# Tuning a nanobody against a subtilisin inhibitor domain

The target is a subtilisin inhibitor domain-containing protein from Actinomycetes.

Target sequence: MIAMAAPAHADTSITLSLRDEAGQGPSVTLECSPPGGTHPHAESACRTLTAVHGDFGKLPTKQRLCPMIYAPVTATALGHWHARPVVFHQTYPNRCVASAQTANVFDF

Starting nanobody, numbered sequentially: QVQLQESGGGLVQAGGSLRLSCAASGSISSISLVTWYRQAPGKQREWVATMLPDGSAEYASSVEGRFTLSRDNAKNTVYLQMNSLKPEDTAVYYCNLEDPPRDYWGQGTQVTVSS

Every structure and binding outcome here is a computer prediction, not a measurement.

## 1. D99E

Q: The baseline, our best design so far, is the starting nanobody. Its CDR3 residue Asp99 has no stable contact with the target. True or false: D99E is predicted to boost affinity?

A: False; predicted affinity goes down, and the baseline stays. The longer Glu99 finds no partner either. Binder Thr50 picks up target His89 and binder Pro100 picks up target Thr15, while binder Ile31 loses target Val87. These shifts don't clearly explain the drop.

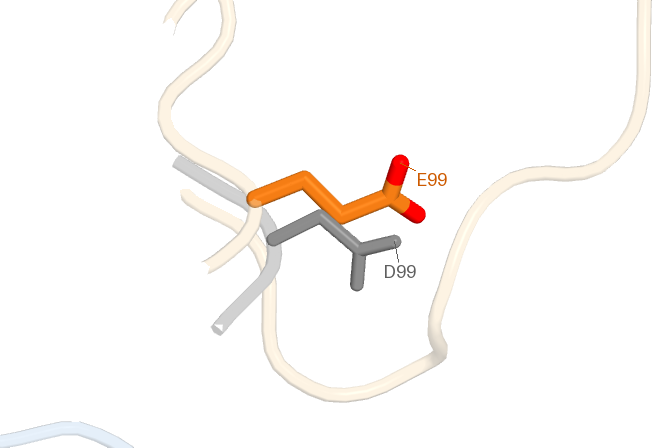
D99E, with no target residue close enough to draw; close-ups show old side chains in gray, new ones in orange and target residues in blue. Only one of the repeated predictions is pictured each time, with dashes for its possible hydrogen bonds; the discussion ignores those that don't recur across predictions.

## 2. I31L+P101F

Q: Ile31 in CDR1 rests against target Leu78, Gly79 and Val87, while Pro101 in CDR3 grazes target Thr15 and Thr29. Is I31L+P101F likely to hurt the interaction?

A: Yes, it likely hurts badly. No reliable bound arrangement emerges. A phenyl ring may be too bulky at 101, though this mutant can't separate the two swaps.

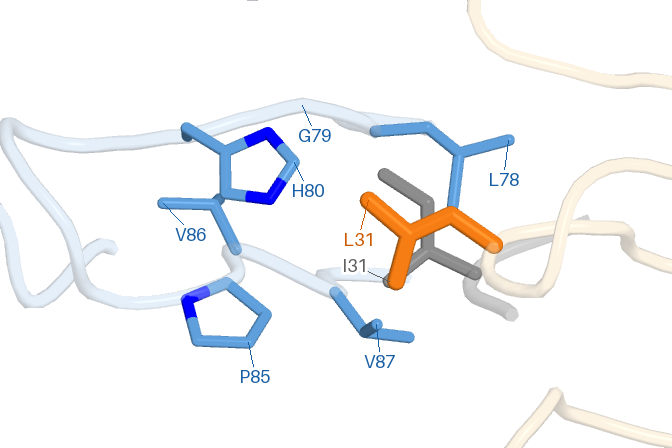
I31L beside target Leu78, Gly79 and Val87.

## 3. L33S+P53I+P100V

Q: Leu33 in CDR1 contacts target Leu78 and His89. Pro53 in CDR2 meets target Val87, and Pro100 in CDR3 meets target Leu78. What is the expected effect of L33S+P53I+P100V?

A: It is expected to diminish binding sharply, and the mutant has no trustworthy placement. Serine gives up nonpolar surface, and losing two prolines may loosen the loops. Any of these changes could be responsible.

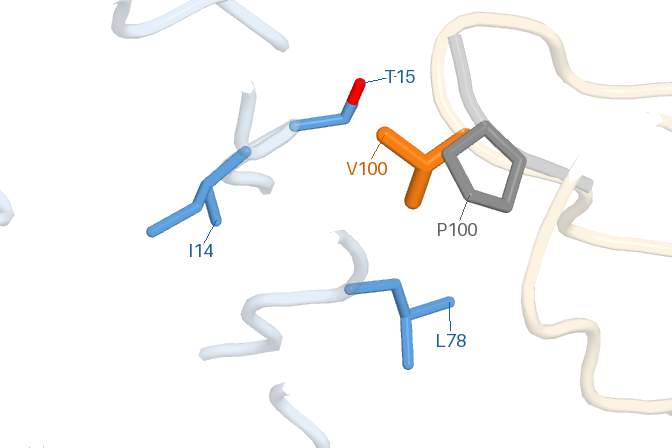
P100V, overlaid on the baseline pose, near target Ile14, Thr15 and Leu78.

## 4. I31V+P53A+P100S

Q: Ile31, Pro53 and Pro100 together cover target Leu78, Gly79 and Val87. Is it correct that I31V+P53A+P100S outperforms the baseline in predicted binding?

A: Incorrect; it underperforms by a wide margin, with no convincing complex. All three swaps remove nonpolar surface, so together they may leave this greasy patch of the target poorly covered.

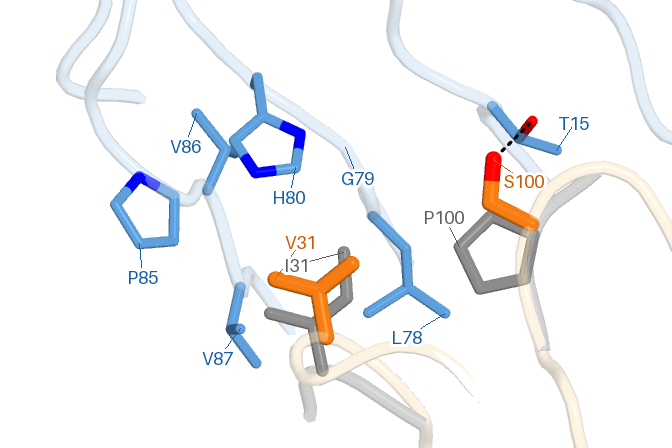
I31V and P100S around target Thr15, Leu78, Gly79 and Val87.

## 5. L33W+E58K+P101L

Q: Leu33 lies against target Leu78 and His89, Glu58 in CDR2 hydrogen-bonds to that histidine, and Pro101 skims target Thr15 and Thr29. Keep, cut or indifferent on L33W+E58K+P101L?

A: Cut; predicted binding worsens greatly, and the binder's position becomes uncertain. Tryptophan and leucine add bulk, while lysine cannot accept a hydrogen bond as glutamate can. Each is a plausible cause.

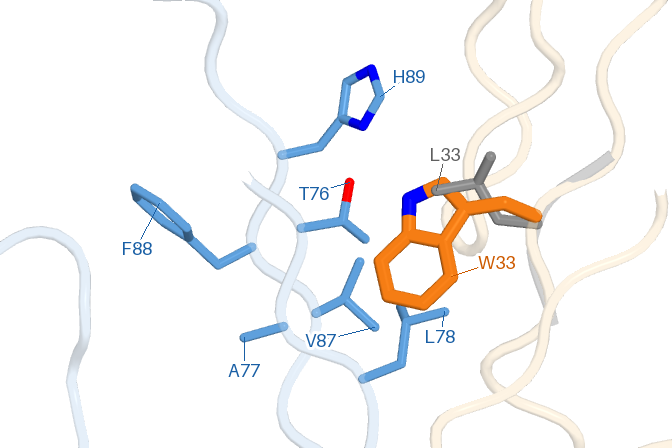
L33W, overlaid on the baseline pose, near target Thr76, Leu78 and His89.

## 6. P101G

Q: Pro101 makes only glancing contact with target Thr15 and Thr29. How does P101G stack up against the baseline?

A: Roughly level in predicted binding, so it isn't adopted. Glycine has the backbone NH that proline lacks, and its backbone now hydrogen-bonds to target Thr15. Binder Leu33 gains target Thr76, and binder Glu98 forms a salt bridge with target Arg19, but binder Ile31 loses target Leu78. That loss and glycine's floppiness may offset the gains.

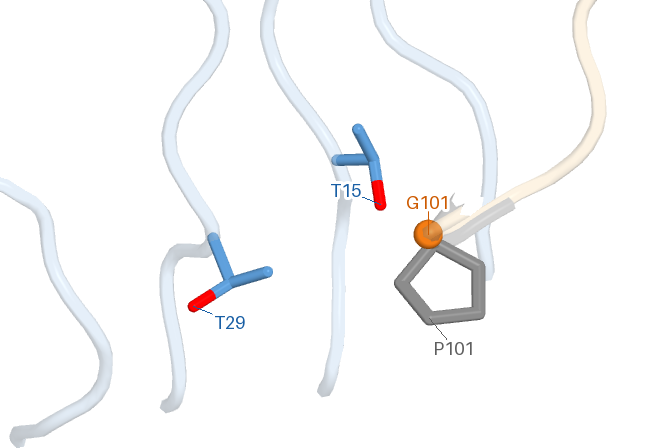
P101G beside target Thr15 and Thr29.

## 7. I31F

Q: Ile31 nestles against target Leu78, Gly79 and Val87. True or false: I31F would raise the modelled affinity?

A: False; modelled affinity falls steeply. Phe31 keeps only Gly79. New contacts elsewhere don't compensate: binder Thr50 with target His89, binder Pro53 with target Leu78, and binder Glu98 with target Arg19. The rigid ring probably fits this spot poorly.

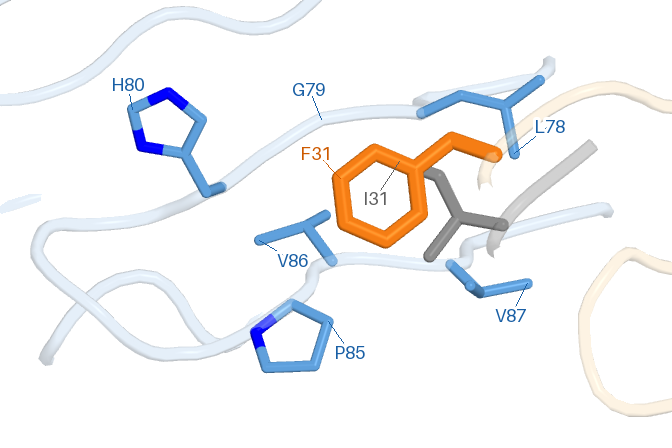
I31F near target Leu78, Gly79 and Val87.

## 8. E58I+D103A

Q: Glu58 hydrogen-bonds to target His89, and Asp103 in CDR3 sits just within reach of target Arg19. Is E58I+D103A likely to harm binding?

A: Yes, severe harm is predicted, and no dependable binding mode appears. Both swaps replace a carboxylate with a hydrocarbon, probably depriving the histidine and arginine of polar partners. We can't tell which matters more.

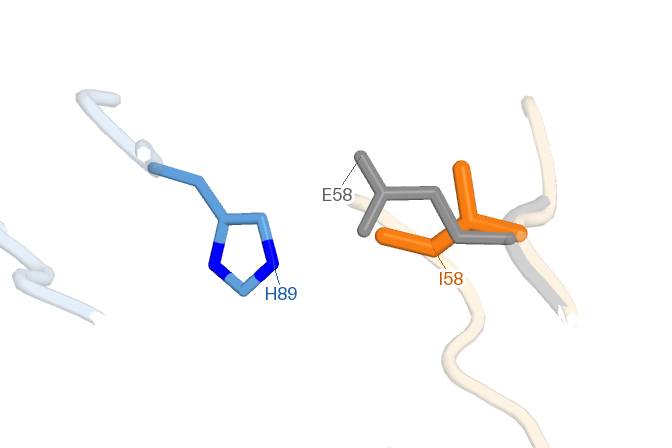
E58I, overlaid on the baseline pose, beside target His89.

## 9. I31L+A57T

Q: Ile31 touches target Leu78, Gly79 and Val87, whereas Ala57 in CDR2 makes no lasting contact. What should we expect from I31L+A57T?

A: It is expected to enhance binding, and it becomes the baseline. Leu31 retains only Gly79, and Thr57 stays off the target, so the contacts don't explain the gain. Neither swap can claim it alone. Leucine is evidently acceptable here, which points suspicion at P101F in mutant 2.

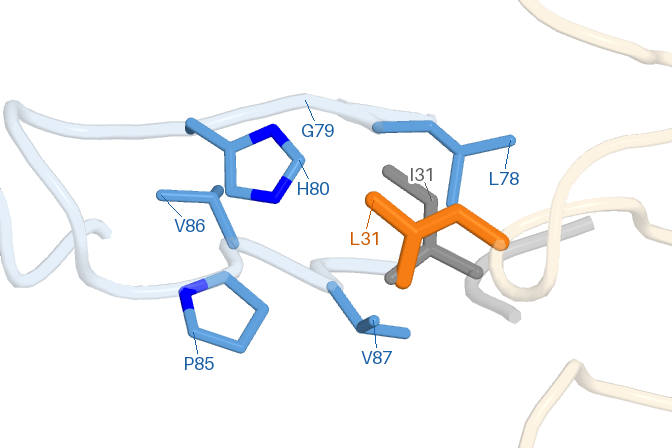
I31L near target Leu78, Gly79 and Pro85.

## 10. L31A+L33V

Q: Leu31 now rests on target Gly79, and Leu33 only brushes target Thr76, Leu78 and His89. Is it correct that L31A+L33V beats the baseline in predicted binding?

A: Incorrect; it trails badly and has no credible docked position. Shortening both CDR1 side chains at once may strip away too much nonpolar surface, although that needn't rule out either swap individually.

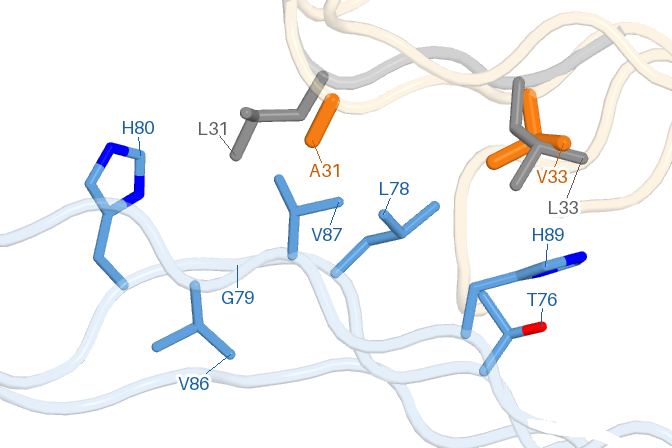
L31A and L33V, overlaid on the baseline pose, near target Leu78, Gly79 and His89.

## 11. L31F+P53Y+P101G

Q: Leu31 meets target Gly79, Pro53 meets target Val87, and Pro101 lightly touches target Thr15 and Thr29. What's the call on L31F+P53Y+P101G: keep, cut or indifferent?

A: Cut; computed binding is much worse, with the complex left unresolved. Phe31 already fared poorly alone, whereas Gly101 was neutral. The likelier trouble is therefore aromatic bulk at 31, and perhaps at 53.

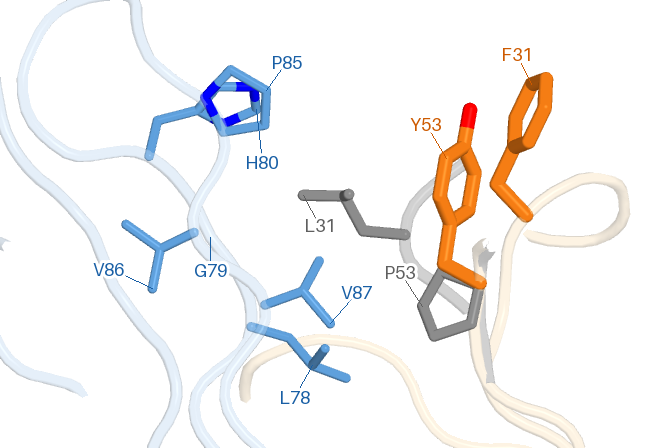
P53Y and L31F, overlaid on the baseline pose, near target Leu78, Gly79 and Val87.

## 12. L31Y+T50S+P100L

Q: Leu31 contacts target Gly79, Thr50 in CDR2 grazes target His89, and Pro100 leans on target Leu78. How does L31Y+T50S+P100L compare with the baseline?

A: Far behind in predicted binding. Tyr31 reaches target Gly79 and His80, Ser50 still grazes His89, and Leu100 trades Leu78 for Thr15. Target Val87 passes from binder Pro53 to binder Leu52. Another ring at 31 and the lost Leu78 contact are both reasonable suspects.

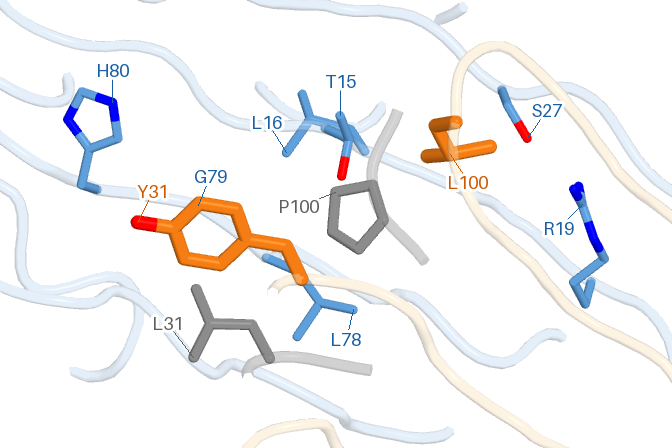
L31Y and P100L near target Thr15, Leu78, Gly79 and His80.

## 13. L33V+D99E+P101G

Q: Leu33 skims target Thr76, Leu78 and His89, Asp99 has no regular partner, and Pro101 skims target Thr15 and Thr29. True or false: L33V+D99E+P101G is predicted to strengthen binding?

A: True; predicted affinity goes up, and all three swaps enter the baseline. Val33 settles against target Leu78, Glu99 brushes the same residue, and the Gly101 backbone hydrogen-bonds to Thr15.

Earlier, D99E alone was worse, P101G alone was level, and L33V belonged to a much poorer mutant. Their effects seem to depend on their surroundings. Compact valine may suit Leu78 while a more flexible CDR3 adjusts, but no swap is isolated here.

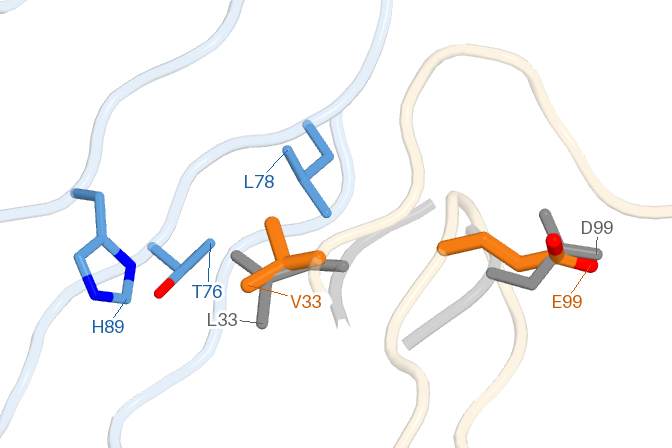
L33V and D99E near target Thr76, Leu78 and His89.

## 14. L31E+L52Y+D103N

Q: In this baseline, Leu31 contacts target Gly79 and Pro85, Leu52 in CDR2 lies against target His89, and Asp103 forms a salt bridge with target Arg19. Is L31E+L52Y+D103N likely to weaken the interaction?

A: Yes, it likely weakens it drastically, and no firm placement is found. Glutamate brings charge to a nonpolar contact, tyrosine may crowd the histidine, and neutral asparagine cannot form a salt bridge. The blame can't be divided.

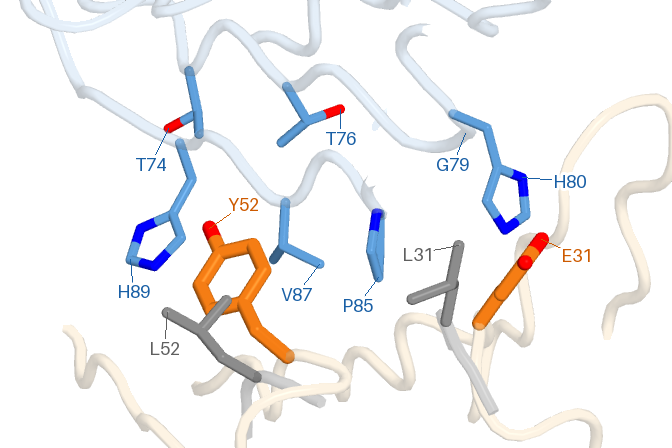
L31E and L52Y near target Gly79, Pro85 and His89.

## 15. V33Y

Q: Val33 sits against target Leu78. What effect is V33Y expected to have?

A: It is expected to diminish binding greatly. This swap alone leaves the nanobody without a reliable pose. Valine and leucine have both been accommodated at 33, while tyrosine and the tryptophan-containing mutant fare poorly, suggesting there is no room for a large ring.

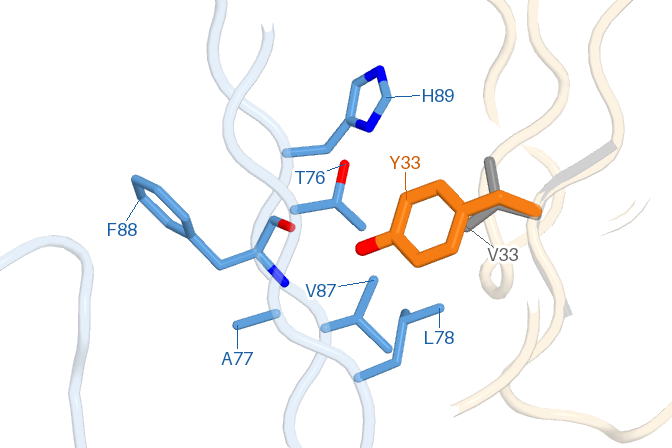
V33Y, overlaid on the baseline pose, near target Thr76, Leu78 and His89.

## 16. L31P+T50S+G101R

Q: Leu31 covers target Gly79 and Pro85, Thr50 just reaches target His89, and the Gly101 backbone bonds to target Thr15. Is it correct that L31P+T50S+G101R outperforms the baseline?

A: Incorrect; its predicted binding is far poorer, and its docking is uncertain. Proline may distort CDR1, and arginine may be too large at 101. Every mutant with a big side chain there has done badly, though always alongside other swaps.

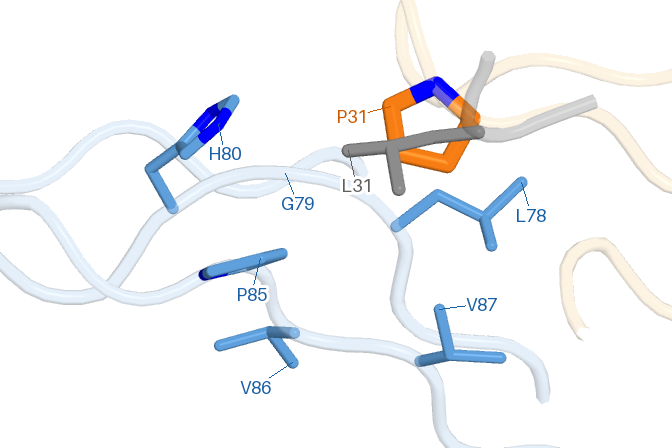
L31P, overlaid on the baseline pose, near target Gly79, Pro85 and Val87.

## 17. L31K

Q: Leu31 makes nonpolar contact with target Gly79 and Pro85. Keep, cut or indifferent on L31K?

A: Cut; modelled binding worsens sharply, and no well-defined complex remains. Lysine has a hydrocarbon stem, but its charged tip probably finds no partner here. The poor showing of the Glu31 mutant fits a dislike of either charge.

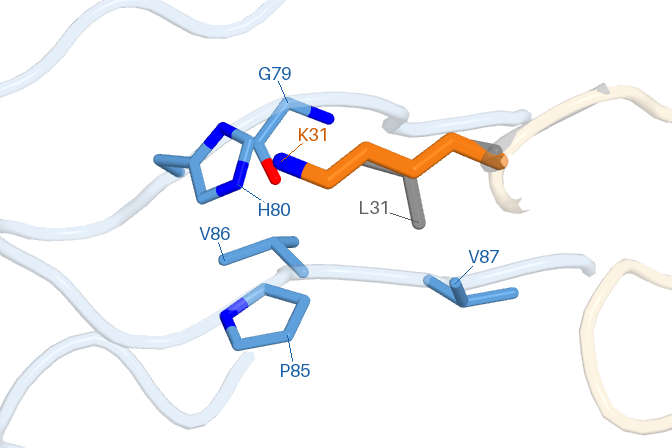
L31K, overlaid on the baseline pose, near target Gly79, His80 and Pro85.

## 18. L52R+E99R

Q: Leu52 rests against target His89, and Glu99 brushes target Leu78. Where does L52R+E99R stand relative to the baseline?

A: Far behind in computed binding, with no persuasive pose. Arg52 replaces a nonpolar neighbor of the histidine. Arg99 reverses a charge in a loop that pairs with target Arg19, which may cause repulsion. Either could account for the result.

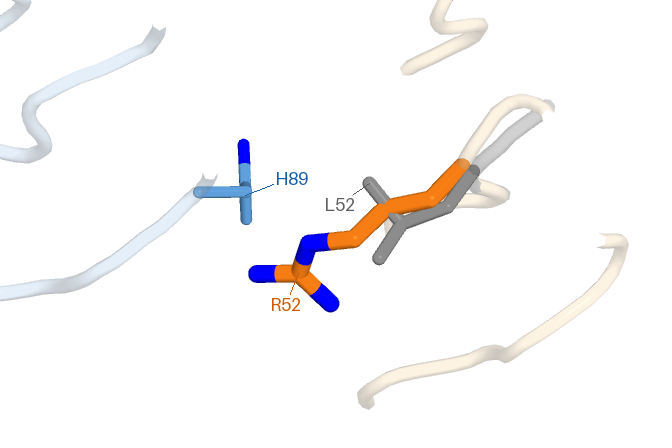
L52R, overlaid on the baseline pose, beside target His89.

## 19. R102G

Q: Arg102 in CDR3 has no consistent contact with the target. True or false: R102G would boost predicted affinity?

A: True; predicted affinity rises, and the swap is kept. Gly102 stays clear of the target too, so direct contacts offer no explanation. Glycine may let the loop turn more comfortably, or removing a positive charge may help the neighboring Asp103 pair with target Arg19.

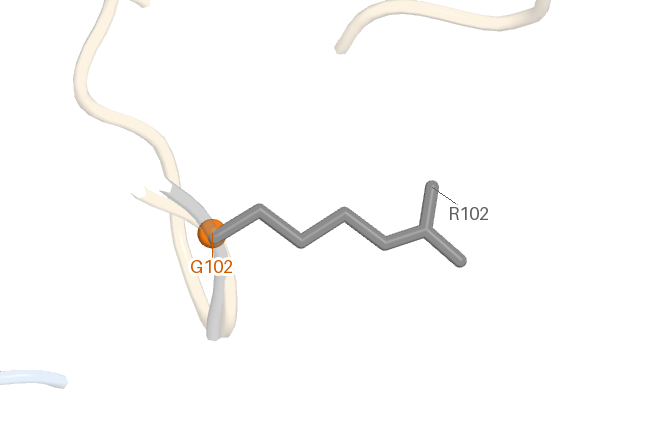
R102G, with no target residue close enough to draw.

## What this target wants

The best design is mutant 19, carrying I31L+L33V+A57T+D99E+P101G+R102G. It is predicted to bind far better than the starting nanobody, and its modelled interface is confident.

Final sequence: QVQLQESGGGLVQAGGSLRLSCAASGSISSLSVVTWYRQAPGKQREWVATMLPDGSTEYASSVEGRFTLSRDNAKNTVYLQMNSLKPEDTAVYYCNLEEPGGDYWGQGTQVTVSS

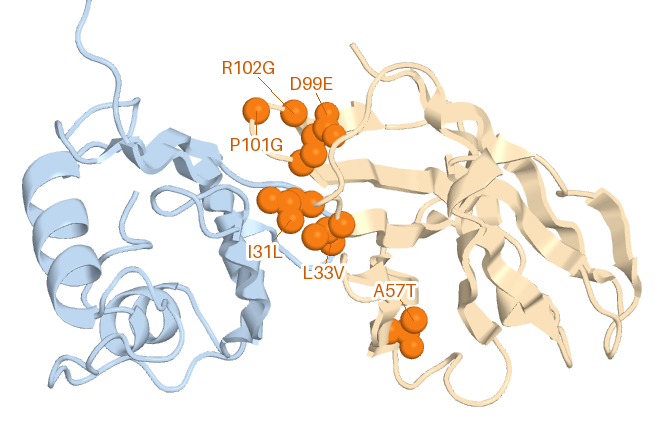
The final complex, with the target in pale blue, the binder in pale orange and side chains that differ from the start as orange spheres.

The predictions favor modest, nonpolar side chains over the target's hydrophobic patch. Binder Leu31 covers target Gly79 and Pro85, Val33 meets Leu78, Pro53 meets Val87, and Pro100 rests on Leu78 and Gly79. Beside this patch, target His89 takes a nonpolar contact from binder Leu52 and a hydrogen bond from binder Glu58.

In CDR3, they favor acidic residues and glycines. Binder Glu98 hydrogen-bonds to target Ser17 and joins binder Asp103 in salt bridges to target Arg19. Gly101 offers its backbone to target Thr15, and Gly102 helps without touching the target.

The framework holds the target's Glu21 to Gly23 loop. Binder Tyr37, Arg45 and Trp105 gather around Ala22 and Gly23, with Arg45 hydrogen-bonding to the Ala22 backbone and Trp47 bonding backbone to backbone with Glu21. These positions were never varied, so their preferences are untested.

The clearest things to avoid, according to the predictions, are aromatic rings at 31 and 33 and lysine at 31. Weaker evidence, from combined swaps, argues against bulk at 52 or 101, replacing Pro53 or Pro100, and removing the acids at 58 and 103. The predictions also favor judging swaps in context, since one that disappoints alone can still belong to a better design.